User: A loop isoleucine with an arginine beside it marks this site on bacterial elongation factor Ts, the target of a 72-residue minibinder.

Target: MKKTANLEDIKKLRAETSAGVSDVTKALEEASNDLNKARELLKKRGAEIAEKKKERQTFEGIIDSYIHSNGKVGVLLSLLCETDFVARTDDFKSLAHEISMQIAAMEPSNVETLLKQAYIRDNSITIEQLIKQTIGKLGENIKVKEFTRFEL

Starting binder: SEGARRRERMVDSLESFLYELIFALRKAFVEFLRENGFSEENKKKLRKAHGKFIMALRRTFNEIAKAIRAMQ

How do the two meet?

Model: All structures and binding effects here come from calculation, not experiment. On the binder's first helix, Tyr19 and Ile22 rest on that target isoleucine, Ile120, while Arg26 and Lys27 pair with target glutamates. The second helix reaches the Ile120 loop. Each trial is compared with the parent, the best design so far.

User: What do R58I and R59A do together?

Model: They are predicted to improve binding and are carried forward. On the binder's second helix, Arg58 hydrogen-bonds to the backbone of target Ile120 and Arg121; isoleucine instead lies against target Met106 and Ile120, plausibly suiting these nonpolar neighbours. Binder Ala59 only grazes target Asn123. The pose also shifts, and neither replacement can be credited alone.

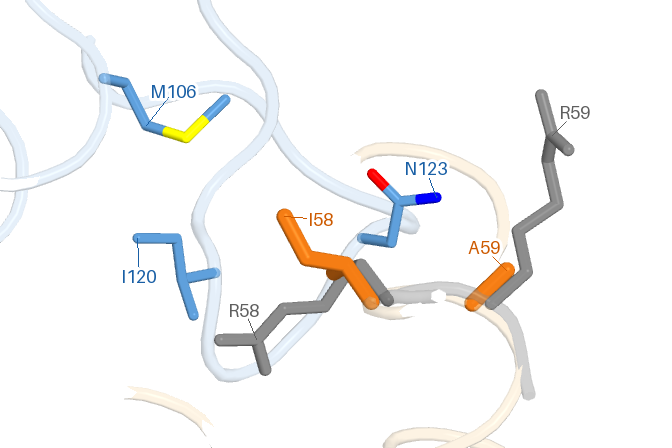
R58I and R59A, with the old binder overlaid on the new pose, show old side chains in gray, new in orange, and target Met106, Ile120 and Asn123 in blue. Dashes in these pictures mark polar contacts in a single prediction; the text counts only contacts that most of the models share.

User: How about N62H?

Model: It ranks worse, so the parent stays. Binder Asn62, on the second helix, hydrogen-bonds to the backbone of target Ile120 and Asn123. Histidine keeps only the first bond and leans on the loop, where its ring may fit less well.

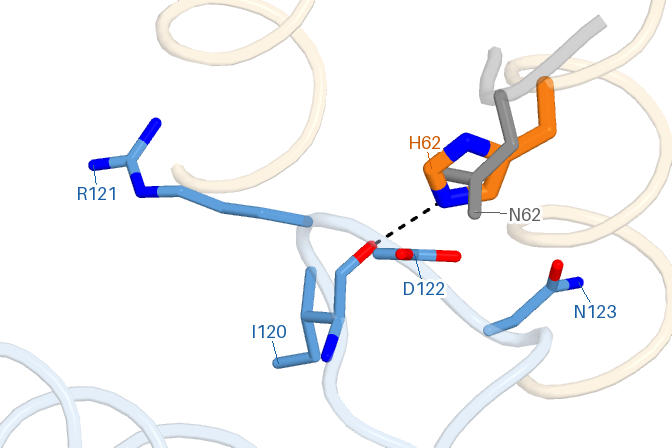
N62H is shown with target Ile120, Arg121, Asp122 and Asn123.

User: And Y19E?

Model: The calculation strongly disfavors it. Binder Tyr19 nestles against target Met101, Ile120 and Arg121, whereas the glutamate variant cannot be placed reliably. A charge is probably a poor substitute for a ring on this largely nonpolar patch.

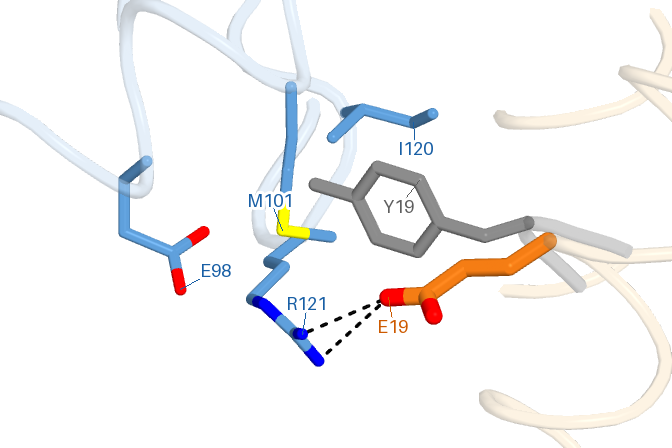
Y19E appears beside target Glu98, Met101, Ile120 and Arg121.

User: What happens with V30K?

Model: The modelled interaction gets stronger, making this the parent. Binder Val30, on the first helix, has no lasting target contact. Lysine reaches target Glu107 and Glu151, forming salt bridges that apparently outweigh the like charge of nearby target Arg149.

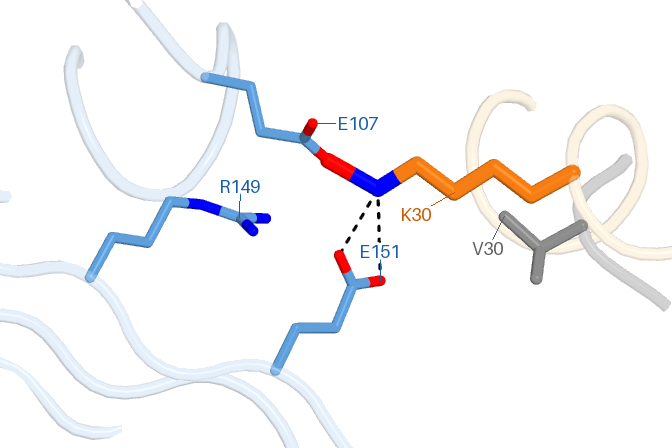
V30K is drawn with target Glu107, Arg149 and Glu151.

User: How does N62D fare?

Model: It is predicted to bind far worse. Binder Asn62 now bonds to the backbone of target Ile120, Arg121 and Asn123, and aspartate loses these bonds. Though similar in size, it lacks the amide's hydrogen-bond donor and brings negative charge near target Asp122, both likely penalties.

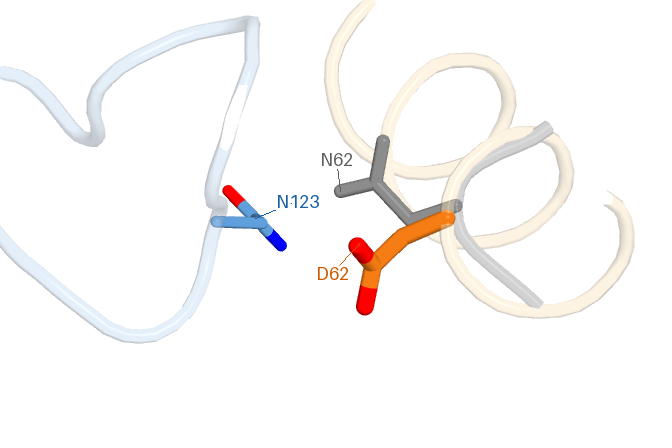
N62D is shown near target Asn123, with the old binder overlaid on the new pose.

User: What about combining Y19W, E20T and N62F?

Model: That trial ranks far worse. It alters binder Tyr19's packing surface, Glu20's hydrogen-bonding group facing target His68 and Ser69, and Asn62's link to the loop. With no dependable pose, the blame cannot be divided.

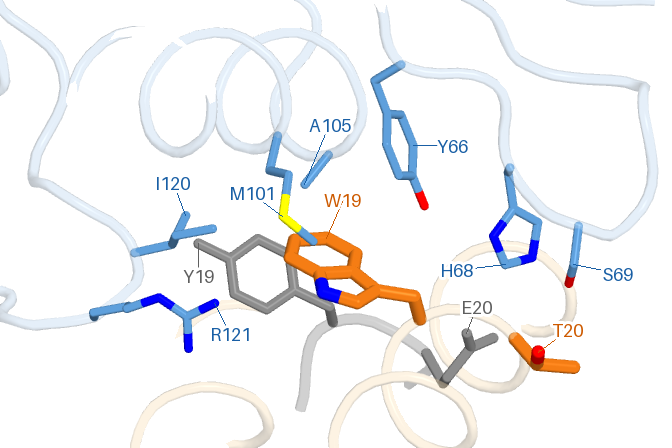
Y19W and E20T appear with target residues including His68, Ser69, Met101 and Ile120.

User: And R26S with N62V?

Model: The pair is predicted to impair binding greatly. Binder Arg26 forms a salt bridge with target Glu107 and bonds to target Ala105's backbone; serine hardly reaches Glu107. Valine, whose side chain cannot hydrogen-bond, merely brushes the loop that binder Asn62 holds. Either loss could matter.

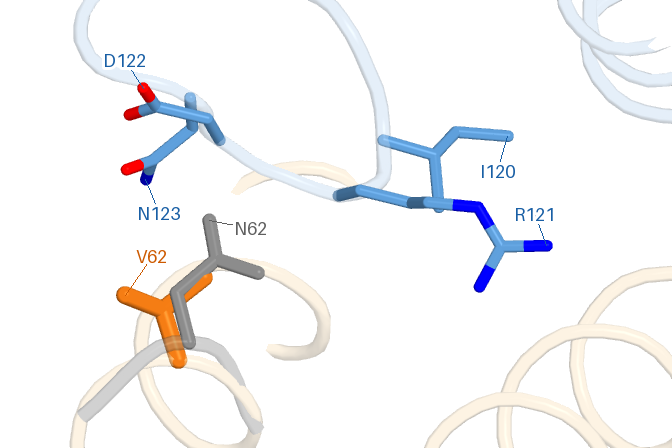
N62V is drawn beside target Ile120, Arg121, Asp122 and Asn123.

User: What does Y19Q do?

Model: It is heavily disfavored by the calculation. The tyrosine's packing, now including target Ala105, gives way to an uncertain pose. Glutamine is neutral, which suggests that losing the ring matters even without adding a charge.

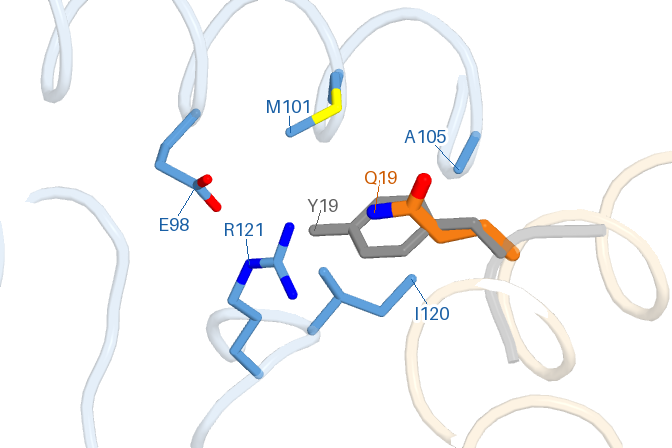
Y19Q is shown among target Glu98, Met101, Ala105, Ile120 and Arg121.

User: How do E15Y and Y19V compare with the parent?

Model: Together they rank worse. On the binder's first helix, Tyr15 trades glutamate's salt bridge with target Arg121 for a bond to its backbone. Binder Val19 touches target His68 and Met101 but misses Ala105, Ile120 and Arg121. A small nonpolar residue may do part of the ring's job, though this trial does not isolate it.

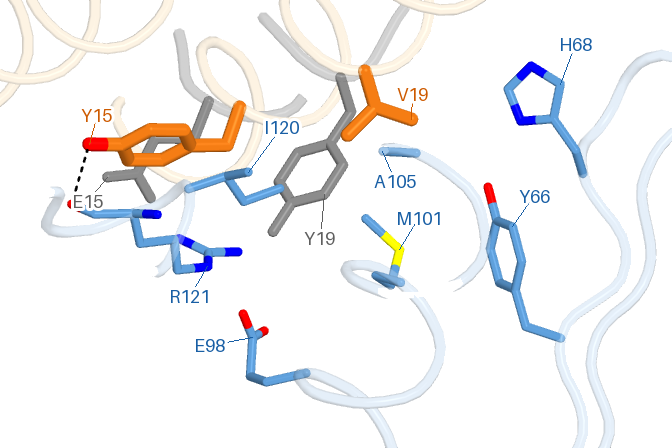
E15Y and Y19V appear with target residues including His68, Met101, Ile120 and Arg121.

User: What of N62H on the present parent, with binder Lys30?

Model: The modelled interaction gets much weaker. Histidine retains asparagine's backbone bonds to target Ile120 and Arg121, bonds to Asn123 though no longer through its backbone, and adds packing along the loop. These contacts do not explain so large a drop.

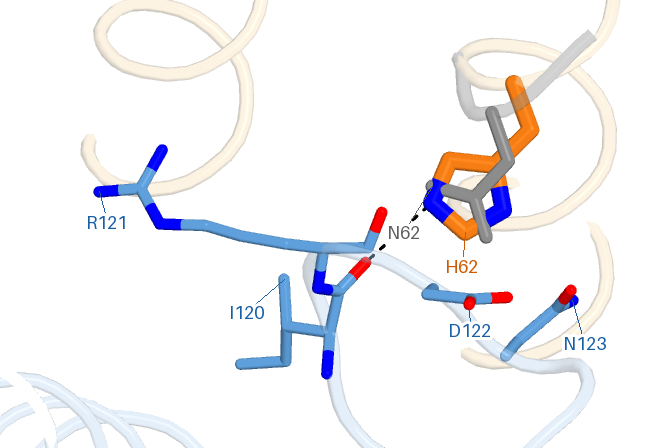
N62H is pictured against target Ile120, Arg121, Asp122 and Asn123.

User: And E15Q, K30Y and I58Y together?

Model: They are predicted to bind far worse, and no trustworthy pose emerges. The binder gives up charges that pair with target Arg121, Glu107 and Glu151, and takes on a bulky ring where isoleucine meets target Met106 and Ile120. Any of these could contribute.

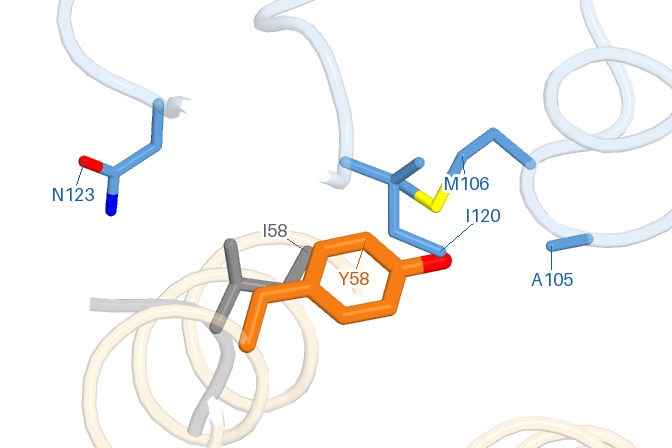
I58Y is shown with target Ala105, Met106, Ile120 and Asn123.

User: What comes of F23I?

Model: The calculation favors it, and it joins the parent. On the first helix, isoleucine keeps phenylalanine's contacts with target His68, Ala104 and Ala105 but not Val73. Binder Glu20 exchanges its hydrogen bonds for packing against target His68, and binder Lys27 bonds to target Leu152's backbone. The smaller hydrophobe may let the helix settle differently.

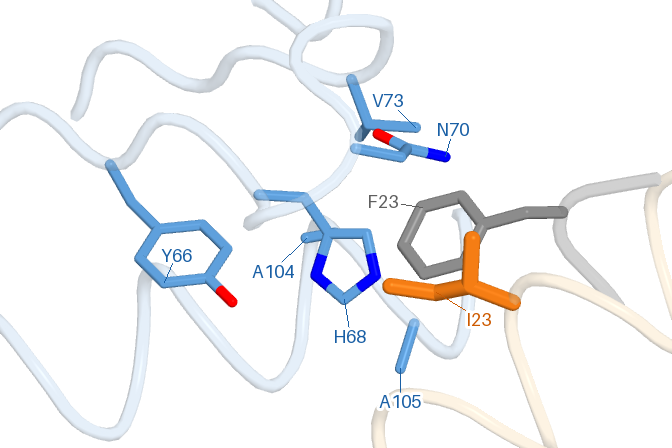
F23I appears with target residues including His68, Val73, Ala104 and Ala105.

User: How about E15F, R26N and K27M?

Model: This set ranks better and is carried forward. Binder Phe15 gives up the salt bridge but covers target Ile120 and Arg121, while binder Asp12 now pairs with that arginine. Binder Asn26 loses target Glu107 yet keeps the Ala105 backbone bond. Binder Met27 swaps the bond to target Leu152 for packing against Lys72 and Glu151. Added nonpolar contact may help, but no replacement is isolated.

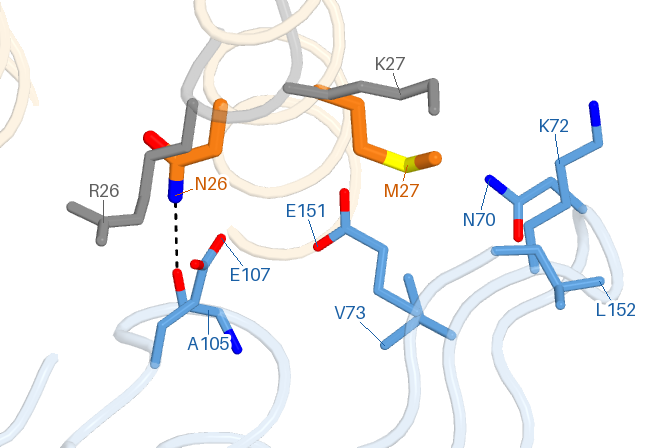
R26N and K27M are drawn with target residues including Lys72, Ala105, Glu107 and Glu151.

User: What about F15V with N62E?

Model: Predicted binding is much worse. Binder Val15 still touches target Arg121 but loses Ile120. Binder Glu62 keeps its contacts with target Asn123 but drops the Ile120 backbone bond. Both loosen the hold on that isoleucine, a possible cause.

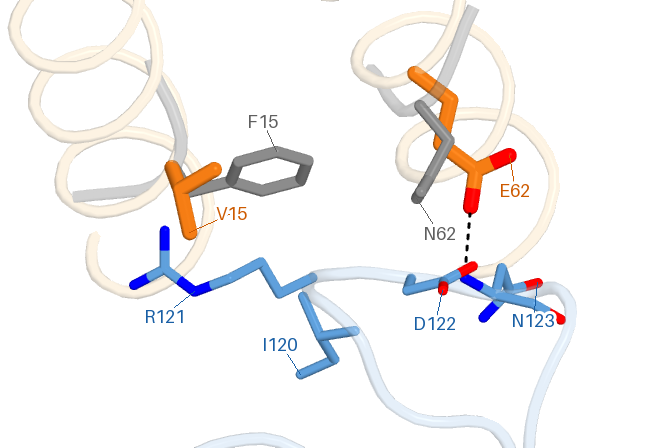
F15V and N62E appear beside target Ile120, Arg121, Asp122 and Asn123.

User: And R34K?

Model: The ranking is essentially unchanged, and the parent stays. Neither side chain at this first-helix position touches the target consistently, which probably explains it.

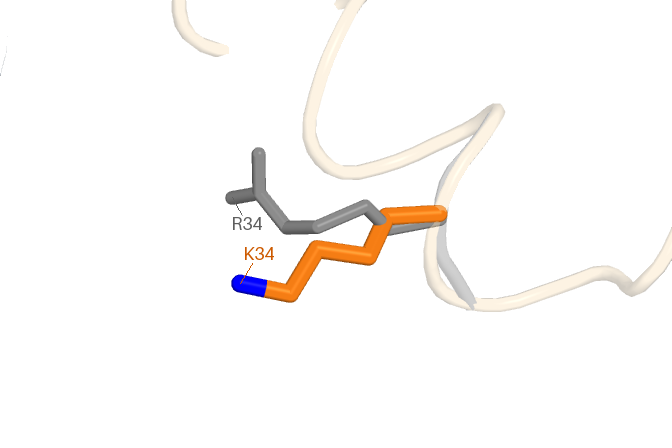
R34K is shown with the old binder overlaid on the new pose and no target residue close enough to draw.

User: What does I23S do?

Model: It is predicted to impair binding. Serine still touches target His68 and gains a hydrogen bond to it, but loses target Ala104 and Ala105. The bond apparently cannot repay that nonpolar packing.

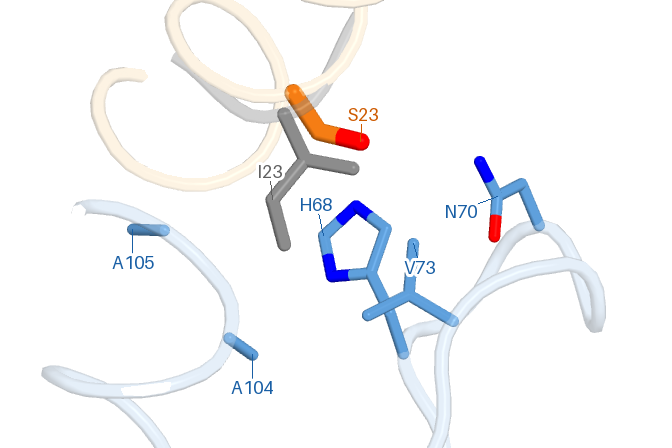
I23S is drawn with target His68, Asn70, Val73, Ala104 and Ala105.

User: Which design ranks best overall?

Model: The one carrying E15F, F23I, R26N, K27M, V30K, R58I and R59A. It ranks far better than the start, with a confidently predicted interface.

Its sequence: SEGARRRERMVDSLFSFLYELIIALNMAFKEFLRENGFSEENKKKLRKAHGKFIMALIATFNEIAKAIRAMQ

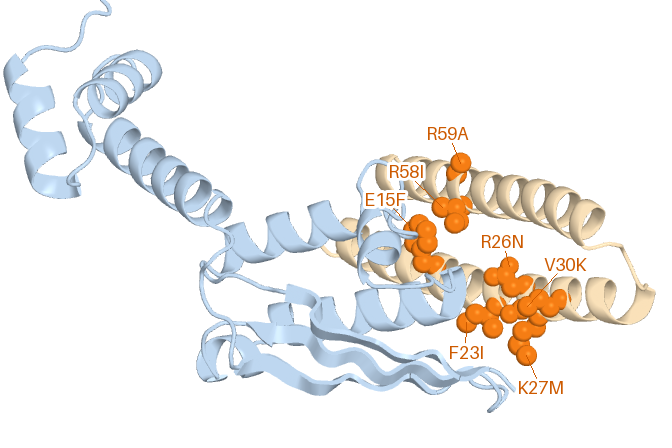
The whole complex shows the target in pale blue and the binder in pale orange, with side chains changed from the start as orange spheres.

User: What does this target want from a binder?

Model: The predictions favor a nonpolar centre: binder Tyr19 over target Met101 and Ile120, and a compact hydrophobe, binder Ile23, on target Ala104 and Ala105. Binder Phe15, Met27 and Ile58 extend the packing, though each is favored only within a combination. At the edges, the predictions favor binder Lys30's positive charge beside target Glu107 and Glu151, and binder Asn62's small neutral amide against the Ile120 loop backbone. They argue against glutamate or glutamine at binder position 19, serine at 23, and acidic or bulkier side chains at 62.